Designing a minibinder against the chaperone SecB

The target is SecB, a protein-export chaperone, from Lactobacillales. Its site is an exposed strand edge, with the face of a sheet on one side and a partly hydrophobic groove, bordered by helices, on the other.

Target sequence: MTKENEQPVIYFQAYKIEKFSYIKKDNSKNTDSDEKKEEPFRISVSPGYDETNSRAVIEVHVIFNNDDISVDIAVNGYFDLVDGKTENFEKYLVINGTAILFPYIRSMVSMLTSLDNEHAILLPTINTKNLWNNKDK

Starting binder, 73 residues: GVSKEEFERNIKLARDFAGDRSAVALYRIKKNKVEAVVLTKDVERYELDSVEEARELARKIGGVFFTTYEFNL

This is the structural model for those sequences.
């Protein structure tokens, strides 16, 4: 057996912010009526690939809400595929692609909130292998 | 599982990525059924028996394959 399994399956080429929404909540002045019940933390992961042209994209869409902020961010990552014949690019995009992109999203939130608040707000850690293992639930 | 908003994002992503090519985007996965969308110049919806069937459809039409997974954490 050769050492072909040491080569990367996907190569990260670029990313692009598709949506960036940040809202600072201010409950000290107005009572928000009970419009409430926002999703605390949702991640949507959308892999896509084109075997013919050896290209792939993944969108990671994060919605995060707590008492202080509301965040809605979508980022696209663009990748090249090795050999164009791998059977399971979807798995690599979901696990590795999300792991590559999520730190950018976390950093965007922490930098913005550190400027706008006394303390930076950090998105929770995620385990992208667990995302893949739970994709069919 | 996929919300309407995430489905619409997946459609937009697939169109932007595919350009002139056809794409297959998954709309809903429940049990053993997959609702697939084929994007040519129109939007056509199909009910398929599996994700693998949707991958083969994308290959057969010379398109790209897309899906979406949604996680509440």
């Amino acid at each position: 057996m050769t050492k072909e399994n040491e080569q990367p399956v996907i190569y990260f080429q670029a990313y692009k912010i598709e949506k960036f929404s940040y809202i600072k909540k201010d409950n000290s002045k107005n009572t928000d009526s009970d419009e409430k019940k926002e999703e605390p933390f949702r991640i949507s992961v959308s892999p896509g690939y084109d075997e013919t042209n050896s290209r792939a994209v993944i969108e990671v869409h994060v919605i995060f809400n707590n008492d202080d902020i509301s965040v809605d961010i979508a980022v696209n990552g663009y990748f090249d595929l090795v050999d164009g014949k791998t059977e399971n690019f979807e798995k690599y995009l979901v696990i590795n692609g999300t792991a590559i992109l999520f730190p950018y999203i976390r950093s965007m939130v922490s930098m913005l909130t550190s400027l706008d608040n006394e303390h930076a707000i950090l998105l929770p850690t995620i385990n992208t292998k667990n995302l893949w293992n739970n994709k069919d639930k | 599982g996929v919300s309407k908003e995430e489905f619409e994002r997946n459609i937009k992503l697939a169109r932007d990525f595919a350009g002139d090519r056809s794409a297959v985007a998954l709309y809903r996965i429940k049990k053993n059924k997959v609702e697939a969308v084929v994007l040519t110049k129109d939007v056509e919806r199909y009910e398929l028996d599996s994700v693998e069937e949707a991958r083969e459809l994308a290959r057969k039409i010379g398109g790209v394959f897309f899906t979406t997974y949604e996680f509440n954490l």

The binder's C-terminal stretch, F65 to L73, pairs backbone to backbone with target F41 to Y49, while its first helix lies across the sheet around target V57. All structures and effects on binding here are computed, so they are reasonable guesses and not measurements. Each mutant is compared with the parent, the best design so far.

The first mutant carries T68->V and F71->W. Binder T68 hydrogen-bonds to target S46, and F71 sits among target I43, L131 and K135. The modeled complex suggests that the pair tightens binding, and both swaps are kept. V68 still rests on S46, while W71 also reaches target V45 and hydrogen-bonds to the backbone of L131 and N134. The larger ring plausibly fills the groove better, though neither swap is tested alone.

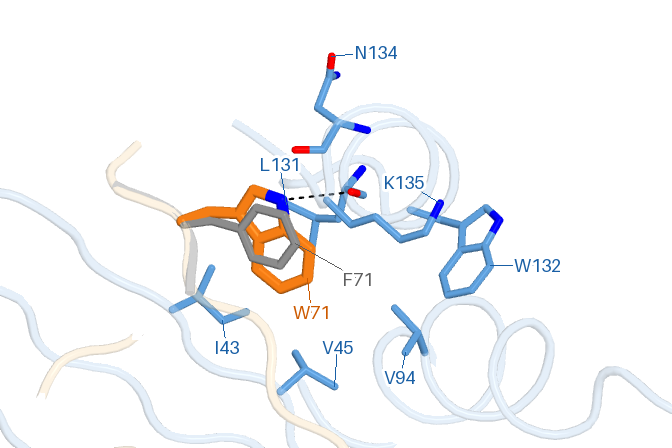
F71->W among target I43, V45, L131, N134 and K135, with the old side chain gray, the new one orange and target residues blue. The close-ups each come from a single predicted structure, whose polar contacts are dashed; the text goes by what most predictions agree on, which may be fewer bonds.

The next swaps are R28->D, at a position with no steady target contact, and E70->K, where the glutamate forms a salt bridge with target R42 and a hydrogen bond to S44. Should they be adopted, the target is expected to be held more weakly, so the parent stays. D28 makes no steady contact either. K70 puts a positive charge beside R42, and trading attraction for repulsion is the likely cost.

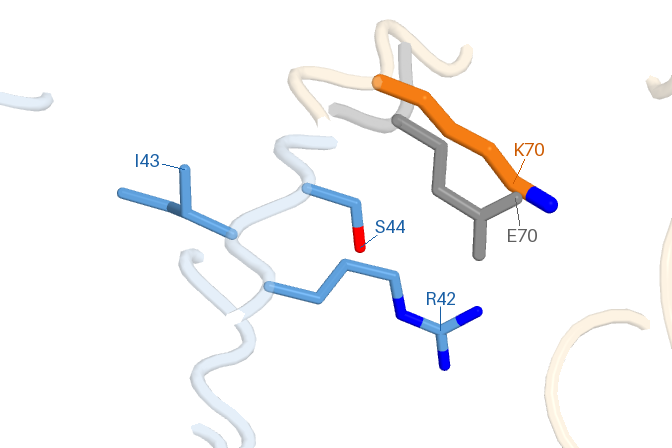
E70->K beside target R42, I43 and S44.

F17->E, R59->H and E70->M come together. Binder F17 lies against target Y49, D50, R55, A56 and V57, while R59 and E70 pair with target E51 and R42. This mutant shows greatly reduced predicted binding and is dropped. E17 gains a salt bridge to target R55 but sits near the like-charged D50 and gives up most of the ring's packing. H59 and M70 still touch their partners without the salt bridges, so all three swaps may contribute.

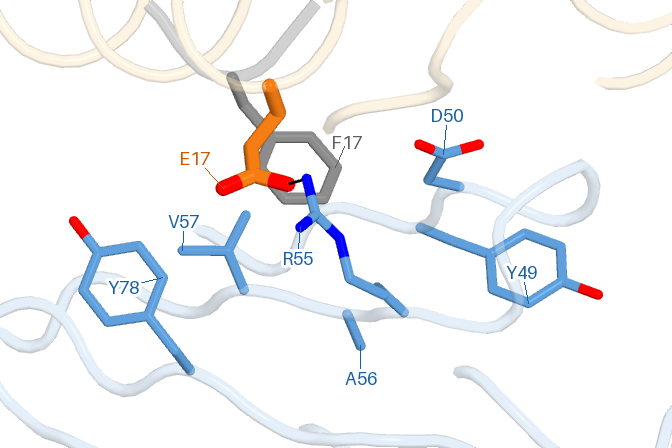
F17->E with target D50, R55, A56 and V57.

Another mutant combines K30->D, which has no steady target partner, with Y69->F. Binder Y69 lies among target P47, V94, W132 and K135 and hydrogen-bonds to E90. All told, the mutant is predicted to bind about as well as the parent, which is retained. F69 loses E90 but keeps the other neighbors and its backbone bond to target V45, suggesting that the hydroxyl is dispensable.

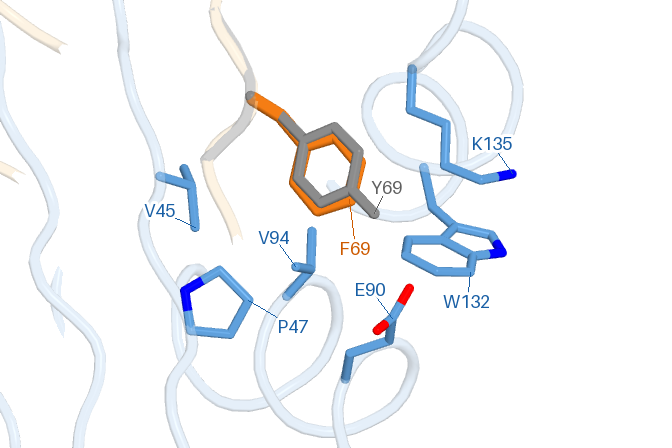
Y69->F among target P47, E90, V94, W132 and K135.

L13->E, F17->I and L73->S alter three hydrophobic contacts. Binder L13 touches target V57, F17 covers the adjoining patch, and L73 meets target F41, I43 and L131. Computed binding goes down sharply, and the swaps are discarded. E13 hydrogen-bonds to target N76 and Y78 but lies close to the negative E18. I17 reaches only V57, and S73 loses all steady contact, including the backbone bond to F41. Lost packing at both ends of the interface probably outweighs the new polar bonds.

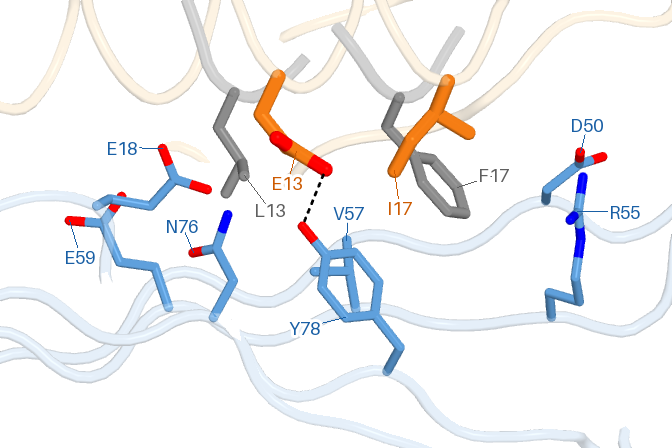
F17->I and L13->E near target E18, V57, N76 and Y78.

Next are N10->S and V64->A. Binder N10 only grazes target S46, and V64 rests against target D50. The modeled grip on the target tightens, and this mutant becomes the parent. S10 hydrogen-bonds to S46 and A64 keeps the D50 contact. Nearby, binder L13 gains packing against target S46 and E59, and binder T67 adds a backbone hydrogen bond to S46. The smaller side chains may let the binder settle closer, though their shares cannot be separated.

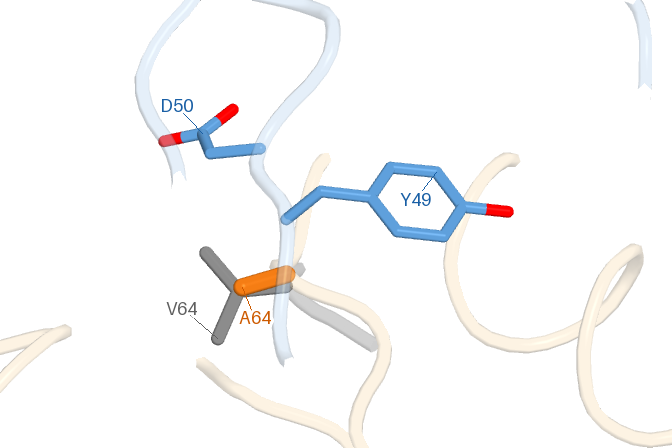
V64->A beside target Y49 and D50.

A64->P, E70->P and N72->E all fall on binder strands. A64 touches target D50, while E70 and N72 both touch target R42. The model suggests that these swaps loosen binding greatly, and none is kept. P64 still meets D50 and E72 takes over the salt bridge to R42, but P70 only brushes target V45 and S46. Proline has no amide hydrogen and restricts the backbone, so it probably distorts the pairing strand.

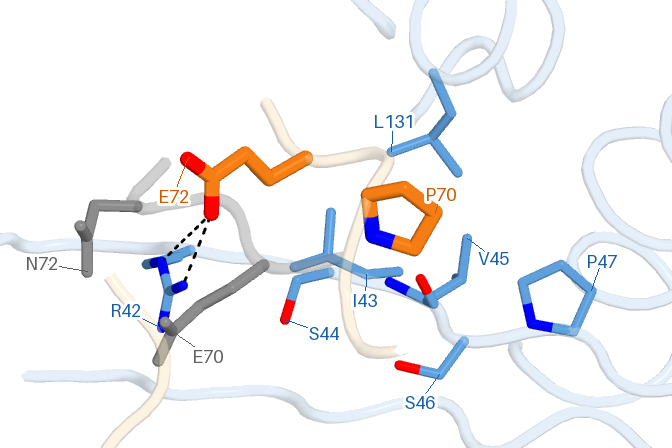
N72->E and E70->P near target R42, S44, V45 and S46, with the old binder laid onto the new pose.

T67->P is tried with W71->Y. The backbone of binder T67 bonds to target S46 and P47, and W71 occupies the groove while pairing with target I43. With these swaps, the target is expected to be held far more weakly, so the parent stands. P67 loses both hydrogen bonds, and the strand slips by two residues: Y71 now pairs with target V45, and binder L73 with I43. The proline is a plausible cause, but it is not isolated here.

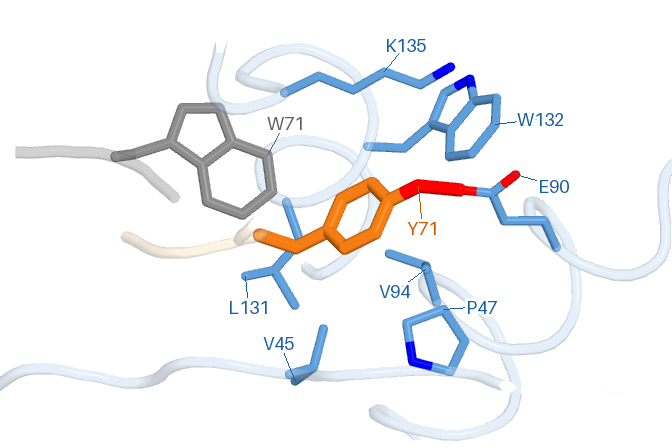
W71->Y among target V45, P47, E90, V94 and W132, with the old binder laid onto the new pose.

The following mutant has R21->L and T67->Y. Binder R21 forms a salt bridge with target D50, and T67 lies against target P47 and E90. It shows reduced binding in the model and is set aside. L21 hardly reaches the target. Y67 keeps the backbone bond to P47 and adds a hydrogen bond to E90, but loses the one to S46. The bonds from binder S10 to S46 and binder R59 to target E51 also go, and these losses seem to exceed the gain.

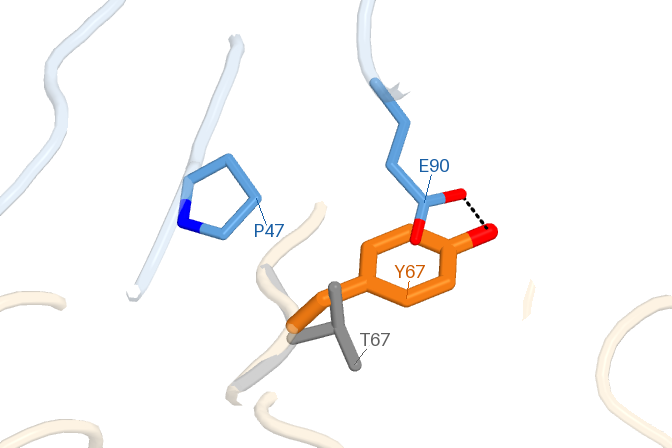
T67->Y beside target P47 and E90.

G1->D, F17->L and W71->M change the binder's N-terminus, which has no steady contact, and the rings lying on target V57 and L131, respectively. Overall, the mutant is predicted to bind far more weakly and is dropped. It cannot be placed reliably on the target, so no new contacts explain the result. Removing two aromatic anchors at once is a reasonable suspect.

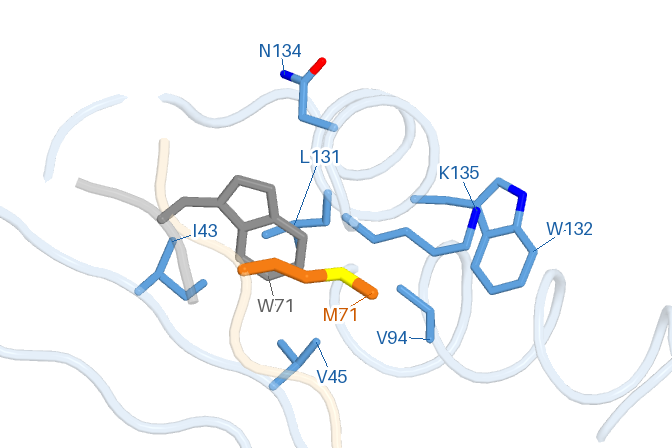
W71->M with target I43, V45, L131 and K135.

F17->M and L73->M replace the ring on the target's V57 patch and the leucine against target F41, I43 and L131. Predicted binding falls steeply, and the parent is unchanged. M17 still spans much of the patch, though it loses target R55, while M73 keeps only F41. Flexible methionine may be a poor substitute for a flat ring or a branched side chain, even where it reaches similar neighbors.

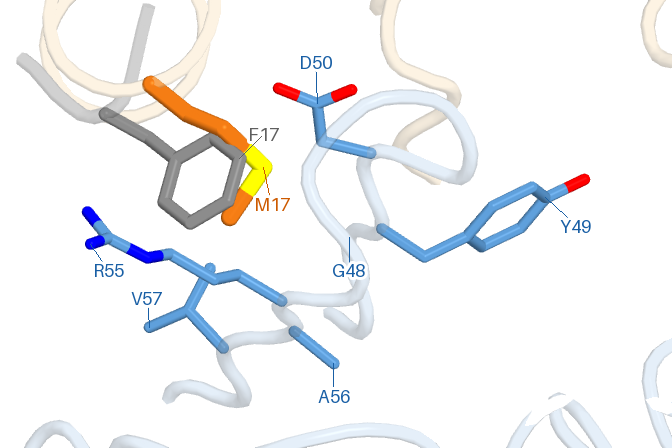
F17->M with target G48, Y49, D50, R55, A56 and V57.

In the mutant with F66->N, T67->P and W71->F, the old residues cover target G48 and V57, pair with target P47, and fill the groove, respectively. Its computed grip loosens greatly, and it is not kept. N66 and P67 make only glancing contact. F71 stays paired with target I43 but loses packing against I43 and V45 and the hydrogen bond to L131. The middle of the pairing stretch appears to lift away, and any of the swaps could contribute.

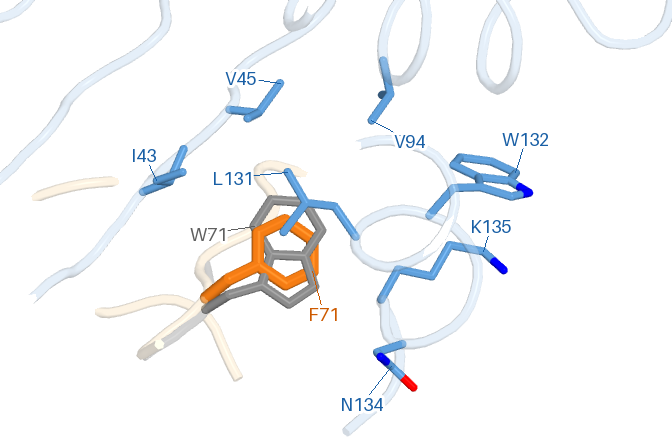
W71->F among target I43, V45, L131 and K135.

F17->W and L73->F return to the binder residues on the target's V57 patch and beside target F41. The modeled complex suggests essentially no change in binding, and the parent stays. W17 keeps the old ring's neighbors and adds target Y49 and Y78, while F73 holds target F41 and I43 but loses L131. Both sites seem to accept large aromatics, although a gain at one could mask a loss at the other.

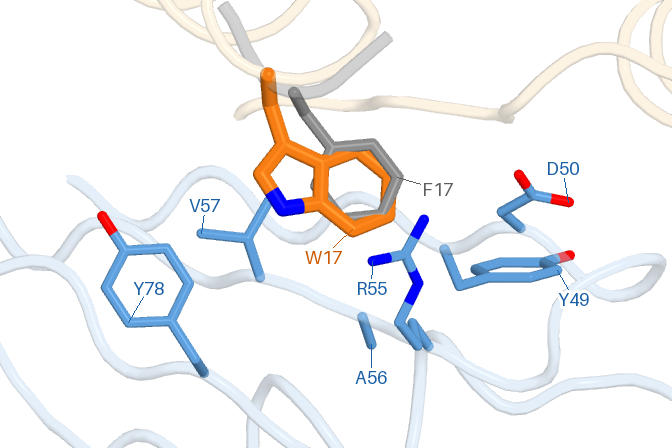
F17->W with target Y49, D50, R55, V57 and Y78.

R9->Q, A64->F and L73->V follow. Binder R9 forms a salt bridge with target E59 and leans on H61, A64 touches target D50, and L73 spans target F41, I43 and L131. Should these swaps be adopted, the predicted hold is far weaker, so they are left out. Q9 scarcely reaches E59, F64 finds no new partner, and V73 touches only F41. The missing charge pair and the shorter terminal side chain are the likeliest costs.

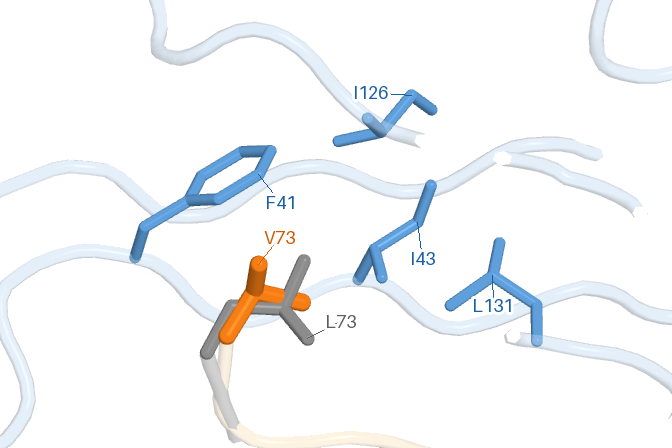
L73->V near target F41, I43, I126 and L131.

L13->S and F66->G change two binder residues that meet over target V57, with L13 also touching target S46 and E59, and F66 target G48. The mutant shows much lower predicted binding and is discarded. Its position on the target is too uncertain to read contacts from. Stripping both side chains presumably empties the hydrophobic center of the interface, and glycine may also destabilize the strand.

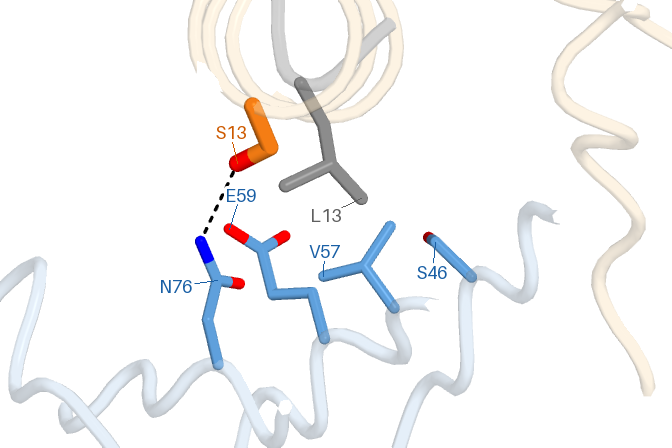
L13->S with target S46, V57, E59 and N76.

A36->L, G62->N and W71->Y are tried together. Binder A36 has no steady target contact, G62 skims target T52, and W71 hydrogen-bonds to the backbone of target L131. All told, this mutant is predicted to bind more strongly, and it becomes the parent. N62 rests against T52 and hydrogen-bonds to it, while L36 makes no steady contact. Y71 stays paired with target I43 and keeps the L131 bond, so tyrosine alone need not shift the strand. Binder Y27 gains a hydrogen bond to target E90, although binder R21 and R55 lose their salt bridges. The new hydrogen bonds may explain the gain, but no single swap can be credited.

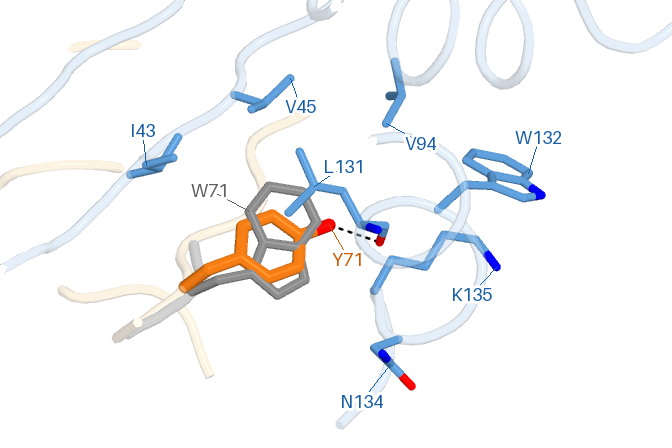
W71->Y among target I43, V45, L131 and K135.

That mutant is the best design overall, with predicted binding far stronger than at the start. It carries N10->S, A36->L, G62->N, V64->A, T68->V and F71->Y.

Final binder: GVSKEEFERSIKLARDFAGDRSAVALYRIKKNKVELVVLTKDVERYELDSVEEARELARKINGAFFTVYEYNL

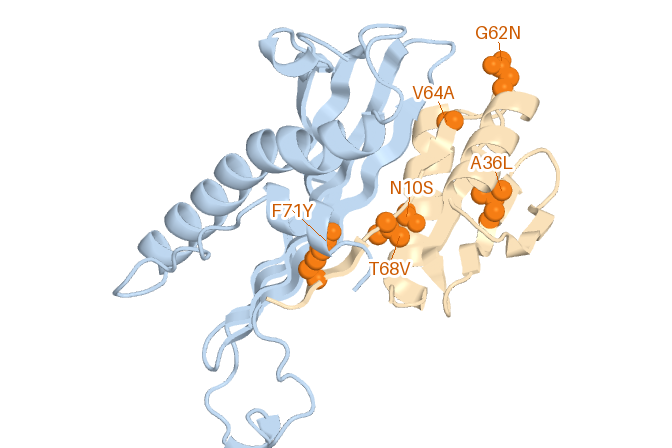
The whole final complex, with the target pale blue, the binder pale orange and side chains that differ from the start as orange spheres.

The predictions favor a binder whose backbone at positions 65, 67, 69, 71 and 73 pairs with target Y49, P47, V45, I43 and F41. Along the groove, they favor tyrosine or phenylalanine at 69, an aromatic that can donate a hydrogen bond at 71, and leucine or perhaps phenylalanine at 73. Over target V57, they favor a hydrophobic cluster of binder L13, F66 and a large ring at 17.

Around this core, the preferred designs keep binder R9, R59 and E70 opposite target E59, E51 and R42. Serine at 10, asparagine at 62, alanine at 64 and valine at 68 all accompany predicted gains, though always alongside other swaps. With the same caution, the predictions argue against proline in the pairing stretch, positive charge beside target R42, acidic or small residues in the hydrophobic cluster, and nonaromatic replacements at binder position 17.